Target, alpha-1,3-mannosyl-glycoprotein 4-beta-N-acetylglucosaminyltransferase B-like from Amniota (possibly a single domain): MLHKPHVNPPAKVTTSLRIFQDYTLEKVYEGIDCFWAFSPVAGDYILFTFSQPLKAEGYLFRSGNMEHPGDKLYNTTVEVLPAVETELLKDAIGQGDKVNYQTTKDGYLKIGTFDNGIAEDIISPSVGKIQAIRLSIHSNSSVWALLSEIFIKTS

Starting design, a 64-residue minibinder: MVKILFDMIIYIGRTVKDPAVAKALFAPVRKLVKKYKVLEPEHKKEYEKLEKDIDQIEEYIADR

Backbone model:
Amino acid sequence: MLHKPHVNPPAKVTTSLRIFQDYTLEKVYEGIDCFWAFSPVAGDYILFTFSQPLKAEGYLFRSGNMEHPGDKLYNTTVEVLPAVETELLKDAIGQGDKVNYQTTKDGYLKIGTFDNGIAEDIISPSVGKIQAIRLSIHSNSSVWALLSEIFIKTS
Amino acid sequence: MVKILFDMIIYIGRTVKDPAVAKALFAPVRKLVKKYKVLEPEHKKEYEKLEKDIDQIEEYIADR
Repeated sequence: MLHKPHVNPPAKVTTSLRIFQDYTLEKVYEGIDCFWAFSPVAGDYILFTFSQPLKAEGYLFRSGNMEHPGDKLYNTTVEVLPAVETELLKDAIGQGDKVNYQTTKDGYLKIGTFDNGIAEDIISPSVGKIQAIRLSIHSNSSVWALLSEIFIKTS
Repeated sequence: MVKILFDMIIYIGRTVKDPAVAKALFAPVRKLVKKYKVLEPEHKKEYEKLEKDIDQIEEYIADR
């Protein structure tokens, strides 16, 4: 039986983190290997910018792994940038299933947070299409940062 | 031997904050990497990678 592995949507991946060796974000985004970086400082980020605005239904980000279980992301929020088209549509139609996400100064919606190294949730349909997902790190860490799994679920 | 030395390198890199202490701790590890690069030539590329790992970690600690 042929199984269809999960493929994340096409995205440009960028980060302010200092990458250890060649453990790049592209590798973990493609499911080939982990991402591994030196200790984060407050204000660091990981950004997935999609090639086209898309409707994402949910996400899973897993940090740390069996060999380095302490290299988790701490005090880190999952944020999404709504597409401009989605903003205009939301104003015109109104909201039946509205979820009140906090908004950042630069227009991202805070849709989740890492807890014990994992950030996983559905994304409210009221968000509409998004242009990007950002992981924002809010404090200095005494450990390195390892991201072992990324799933962005689209319909 | 590659895994043992890698684990030592990572442990030093995540725990040591002082560049001088890191260099002092890495000195004997570099000697072992050079030794086993000769003794286990089938793993030469892996030992060369460990040397680069030490260099990168020392640079990170120094820049901190």

The site on the target lay mostly in loops, with W36 contributed by a strand. It combined the aromatic residues F20, Y23, W36, F38 and W144 with polar groups from R18, Q21, D22, S39, H68, D71 and the backbone of I19. From its first helix, the binder placed F6 and I10 against the aromatic surface and extended R14 to the target's H68 and D71. From its third helix, K49, D53, Q56, I57, Y60 and D63 met the target's R18 to Q21 stretch, F38 and W144.

Nothing was measured: all structures and all effects on binding were computed.

## Round 1: position 60

The variant with Y to K at position 60 was predicted to lose a great deal of affinity. The tyrosine had rested against the target's R18 and F38, whereas the lysine variant could not be placed reliably on the target. An aromatic ring offers a broad face to both arginine and phenylalanine. Lysine probably failed to replace that surface, and it would also have brought a positive charge close to R18. Y60 was retained.

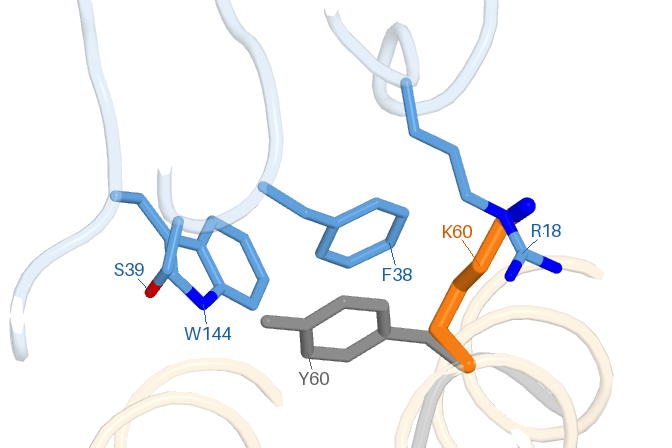
Y to K at position 60, laid onto the earlier design's pose near R18, F38, S39 and W144, with the old side chain gray, the new one orange and the target's residues blue. Here and below, any dashes link polar atoms that lie close in one sampled model; some don't hold up in repeat predictions, and the text doesn't count them.

## Round 2: positions 53 and 56

Two edits were combined, D to E at position 53 and Q to Y at position 56. All told, the variant was expected to bind far more weakly, and it was set aside. D53 had touched the target's F20 and Q21 and formed a hydrogen bond with the latter. Q56 had lain against F20 and F38 while hydrogen bonding to the backbone of I19 and Q21. Larger side chains may have crowded this loop, but no dependable binding arrangement emerged, and this round alone could not separate the two edits.

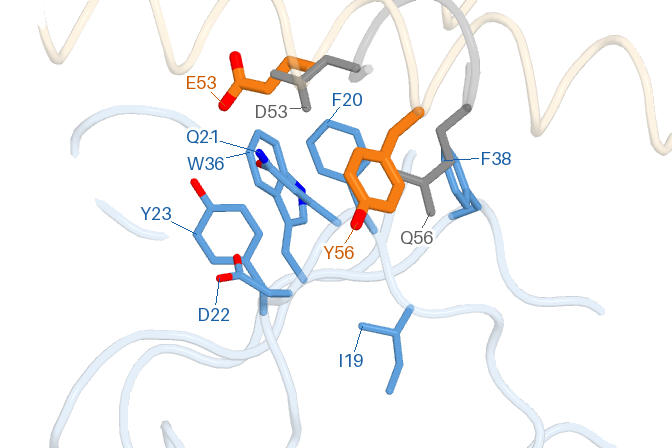
D to E at position 53 and Q to Y at position 56, with target residues including I19, F20, Q21 and F38.

## Round 3: positions 6 and 60

Carrying F to M at position 6 and Y to M at position 60, the modelled complex appeared less stable than that of the best design so far. F6 had leaned on the target's W36, and Y60 on R18 and F38. With methionines there, the binder's position became uncertain. Methionine is hydrophobic but flexible, and plausibly a poor substitute for a flat ring, although either edit could have caused the loss. Neither was kept.

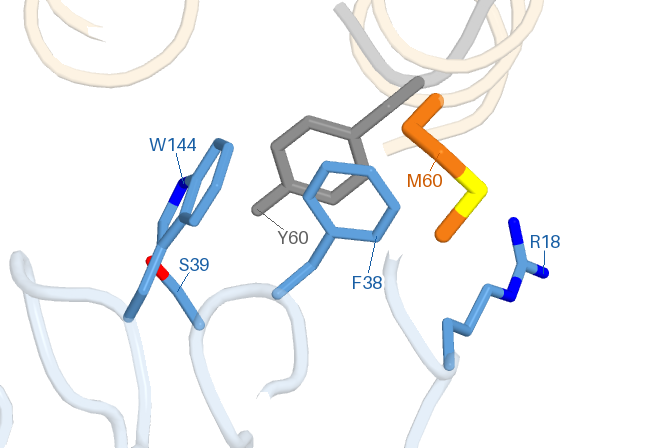
Y to M at position 60, beside the target's R18, F38, S39 and W144.

## Round 4: position 59

Engineered into the best design so far, E to Q at position 59 was predicted to preserve binding. The glutamate had only grazed the target's R18, and the glutamine made no persistent contact. The negative charge therefore seemed to contribute little, despite the nearby arginine. The starting design remained in place.

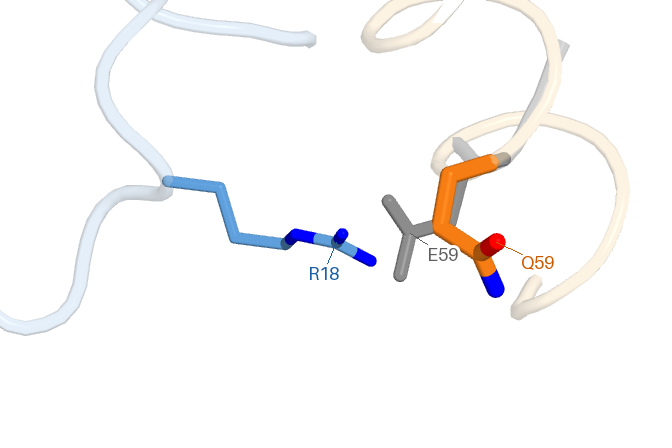
E to Q at position 59, near the target's R18.

## Round 5: position 56

With Q to E at position 56, predicted binding was impaired. The glutamine had hydrogen bonded to the backbone of the target's I19 and Q21, and the glutamate variant found no convincing fit. The two side chains are nearly the same shape, but an amide can both donate and accept hydrogen bonds, whereas a carboxylate only accepts them. Losing the donor, or placing a charge against the target's F20 and F38, was the likely cost. Q56 stayed.

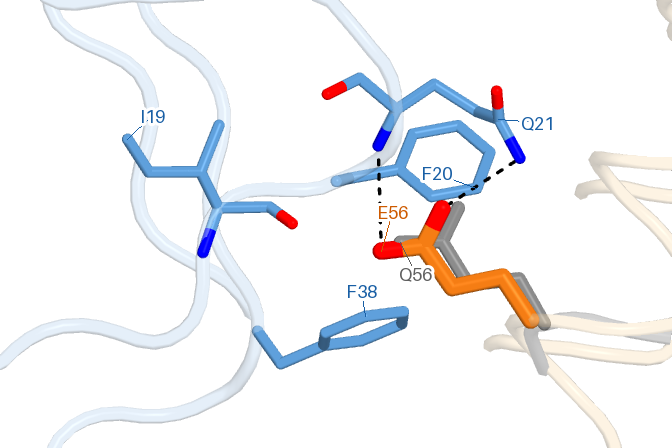
Q to E at position 56, among the target's I19, F20, Q21 and F38.

## Round 6: positions 59 and 64

The variant with E to A at position 59 and R to Q at position 64 kept its predicted affinity. A59 brushed the target's R18 as lightly as the glutamate had. At the binder's C-terminus, R64 had made no lasting contact, and Q64 only just reached R18. Both positions appeared peripheral, and the edits were not carried forward.

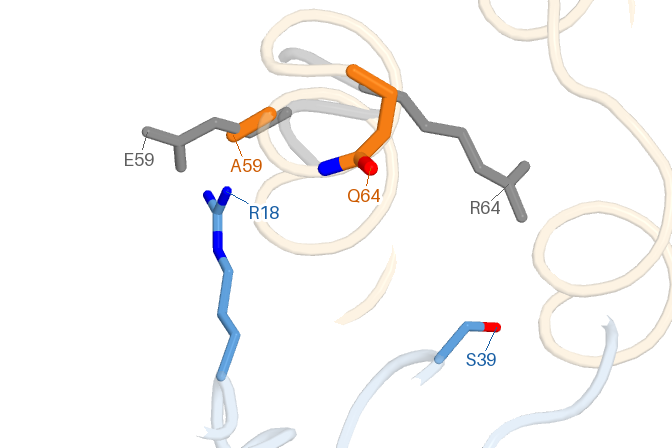
E to A at position 59 and R to Q at position 64, with the target's R18 and S39.

## Round 7: position 14

The variant with R to K at position 14 was computed to bind the target more strongly. Lysine preserved the arginine's hydrogen bond to the target's H68 and its salt bridge with D71, and it also settled against W144. Elsewhere, the binder's K49 lost contact with Q21. The slimmer lysine may have fitted better, laying its hydrocarbon chain along the tryptophan while still delivering a positive charge to the aspartate. This variant became the best design so far.

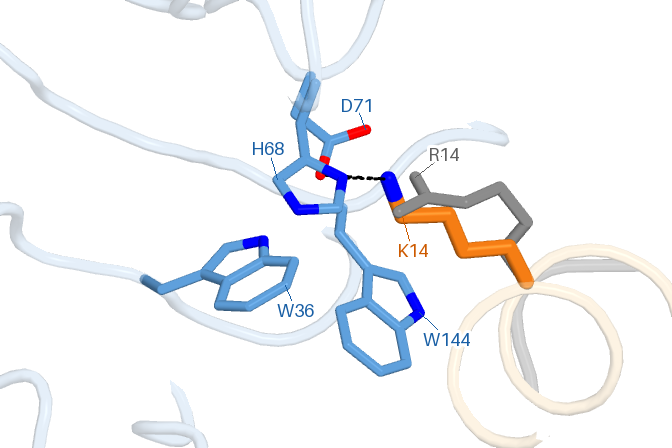
R to K at position 14, facing the target's W36, H68, D71 and W144.

## Round 8: position 14

Carrying K to Y at position 14, the modelled complex appeared much less stable than that of the best design so far. The tyrosine hydrogen bonded to the target's H68 and D71 and lay against D71 and W144, so it reached the same partners as the lysine. Being neutral, however, it could not form the salt bridge. The result suggested that charge pairing with D71 mattered more than simply touching it. K14 was retained.

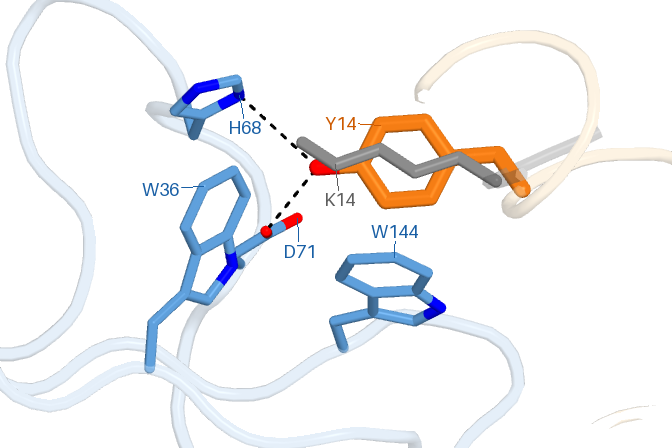
K to Y at position 14, with the target's W36, H68, D71 and W144.

## Round 9: positions 31 and 50

Introduced together, K to E at position 31 and L to N at position 50 tightened predicted binding. Position 31 lay in the second helix and position 50 in the third, and neither engaged the target consistently before or after. The binder's D53 lost its hydrogen bond and packing with the target's Q21, leaving it against F20 alone. These contacts did not explain the gain, nor could either edit be credited separately. Both were carried forward.

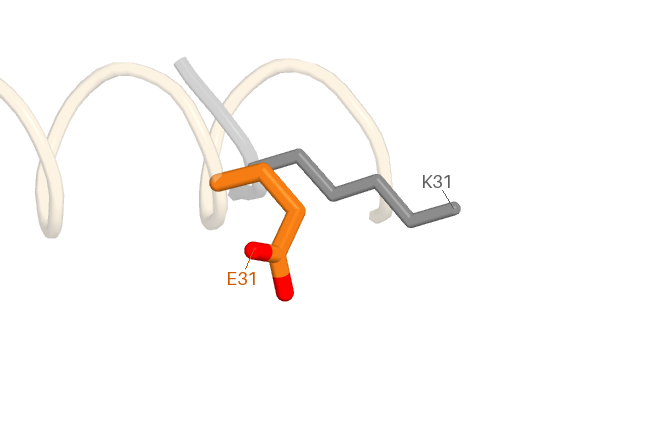
K to E at position 31, with no target residue close enough to be drawn.

## Round 10: position 10

With I to H at position 10, predicted binding was severely impaired. The isoleucine had nestled among the target's F20, W36 and W144, and the histidine variant had no well-defined placement. Burying a polar ring means giving up hydrogen bonds to water, and this aromatic patch probably offered little in return. Histidine's flat shape may also have fitted less well than a branched hydrocarbon. I10 was kept.

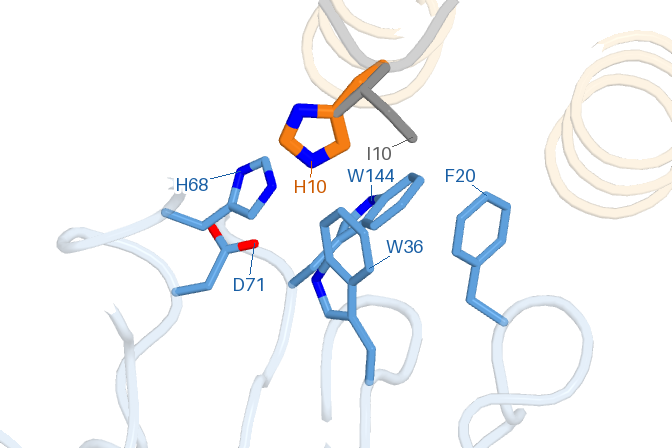
I to H at position 10, near the target's F20, W36, H68, D71 and W144.

## Round 11: position 53

The variant with D to A at position 53 gained substantially in predicted affinity. By this stage the aspartate touched only the target's F20, whereas the alanine fitted against both F20 and Q21. Neighboring contacts shifted too. The binder's F6 reached F20, and K49 regained its packing against Q21 and added a hydrogen bond to it involving the backbone. Meanwhile, the binder's K52 and Q56 each gave up a hydrogen bond with Q21, and Q56 no longer lay against that residue, although it still bonded to the loop's backbone.

A carboxylate beside a phenyl ring is costly when it has no polar partner. Replacing it with a methyl group probably removed that cost and let the surfaces fit more snugly. A53 joined the best design so far.

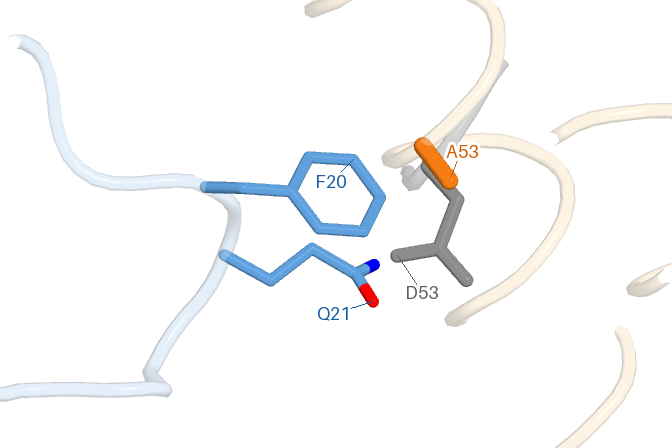
D to A at position 53, against the target's F20 and Q21.

## Round 12: positions 6 and 63

This round paired F to W at position 6 with D to S at position 63. All told, the variant was expected to bind no differently. W6 kept the phenylalanine's contact with the target's F20 but not with W36, and S63 replaced the salt bridge to R18 with a hydrogen bond. The binder's K49 traded its backbone hydrogen bond with Q21 and a salt bridge with D22 for a hydrogen bond to Y23, while A53 lost touch with Q21. Both edits may have been mild, or their effects may have cancelled. Neither was adopted.

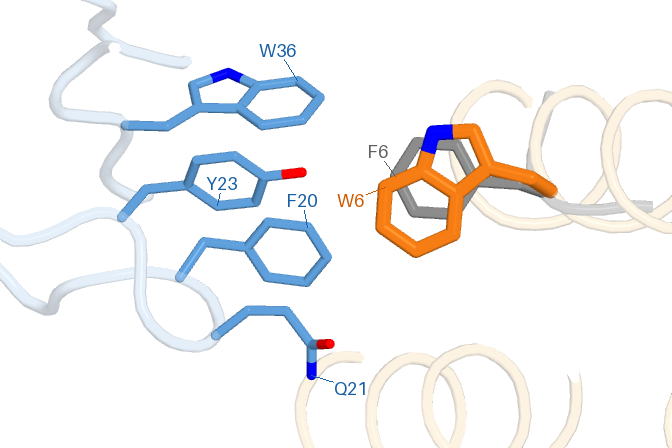
F to W at position 6, with the target's F20, Q21, Y23 and W36.

## Round 13: position 63

Carrying D to E at position 63, the modelled complex appeared as stable as that of the best design so far. Both acids formed a salt bridge with the target's R18. Near the end of the helix, and facing a long, flexible arginine, the extra methylene group was presumably easy to accommodate. D63 remained.

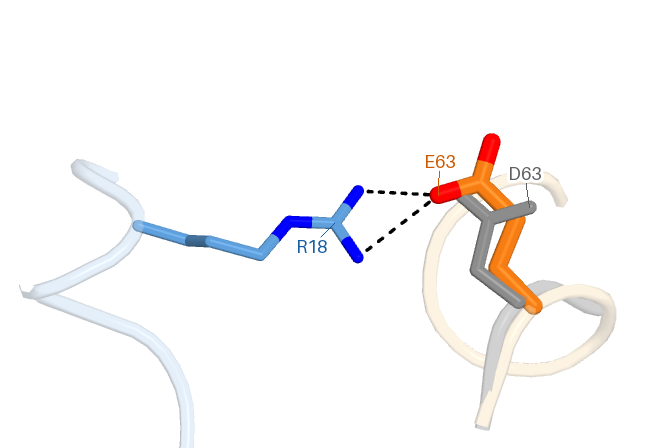
D to E at position 63, opposite the target's R18.

## Round 14: position 56

Engineered into the best design so far, Q to Y at position 56 was predicted to loosen binding greatly. As in round 2, the complex could not be modelled with assurance, but here the tyrosine was the only edit. Its bulky ring probably could not reproduce the glutamine's hydrogen bonds to the backbone of the target's I19 and Q21 while fitting beside F20 and F38. Together with round 5, this pointed to a need for both the size and the chemistry of glutamine, which was retained.

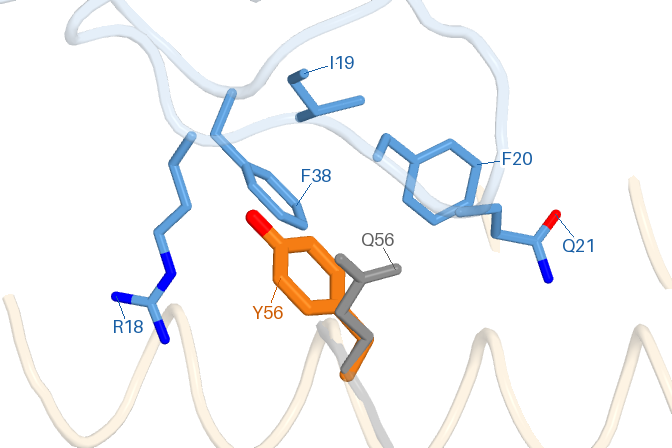
Q to Y at position 56, laid onto the earlier design's pose beside the target's R18, I19, F20, Q21 and F38.

## Round 15: positions 21 and 22

With V to K at position 21 and A to V at position 22, predicted binding was essentially unchanged. These binder residues lay in the second helix, and neither the old nor the new side chains held any regular contact with the target. That was consistent with the neutral result, and the pair was not kept.

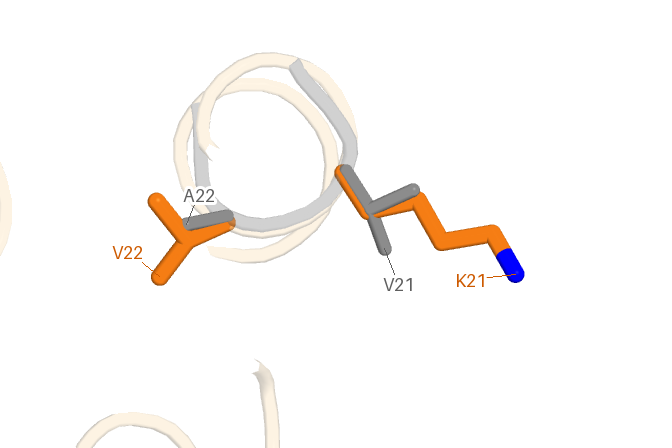
V to K at position 21 and A to V at position 22, with no target residue near enough to be shown.

## Round 16: position 59

The variant with E to D at position 59 kept its computed affinity. The shorter acid, like the longer, merely skimmed the target's R18. A salt bridge appeared elsewhere, between the binder's K3 and the target's E67, but brought no evident benefit. As in rounds 4 and 6, position 59 seemed to matter little, and E59 stayed.

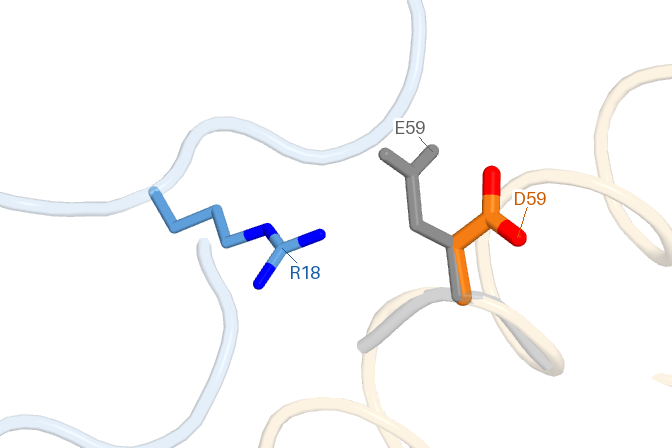
E to D at position 59, near the target's R18.

## Round 17: positions 14 and 60

K to L at position 14 was combined with Y to I at position 60. All told, the variant was predicted to bind far more weakly, and it was discarded. L14 still lay against the target's W144 but lost the hydrogen bond to H68 and the salt bridge with D71. I60 still touched R18 and F38, though without an aromatic face. Rounds 8 and 1 suggested that either substitution could have been costly, so the loss could not be assigned to one of them.

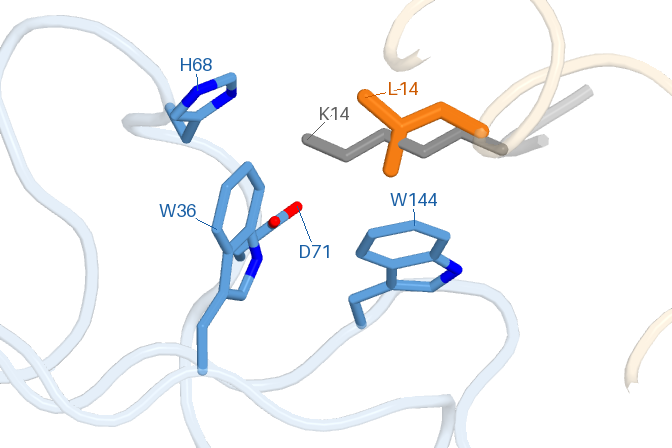
K to L at position 14, with the target's W36, H68, D71 and W144.

## The resulting design

The best design overall was the one from round 11: MVKILFDMIIYIGKTVKDPAVAKALFAPVRELVKKYKVLEPEHKKEYEKNEKAIDQIEEYIADR

It differed from the start by R to K at position 14, K to E at position 31, L to N at position 50 and D to A at position 53. It was predicted to bind far better than the starting design, with a confidently modelled interface.

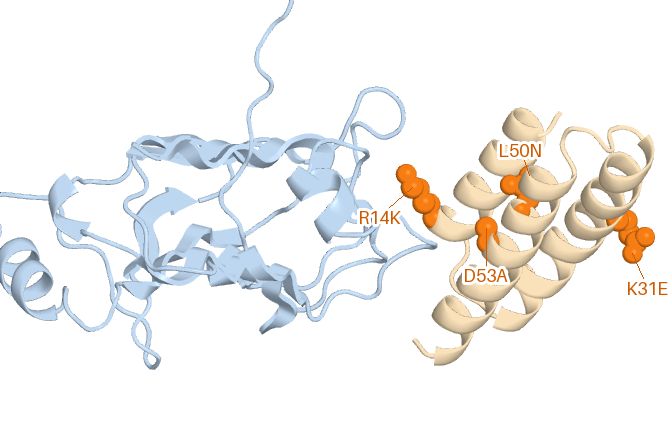
The whole final complex, with the target pale blue, the binder pale orange and the side chains that differ from the start shown as orange spheres.

## What the target wanted

The predictions favored a hydrophobic center on the binder, with F6, I10 and I57 covering the target's F20, W36, F38 and W144, and a small, nonpolar alanine at position 53 against F20 and Q21. I57 was never varied, so its role rested on contacts alone, as did that of the binder's K49 beside Q21 and D22. Around this center, they favored a positive charge at position 14, preferably lysine, to pair with D71 and reach H68 and W144. They also favored glutamine at position 56 for the backbone of I19 and Q21, and tyrosine at position 60 against R18 and F38.

The edge of the interface was more permissive. Position 59 accepted every substitution tried, and either acid at position 63 paired with the target's R18. The choices to avoid, by these predictions, were a polar ring at position 10, a neutral side chain at position 14, an acid at position 53, an acid or a bulky ring at position 56, and loss of the aromatic ring at position 60.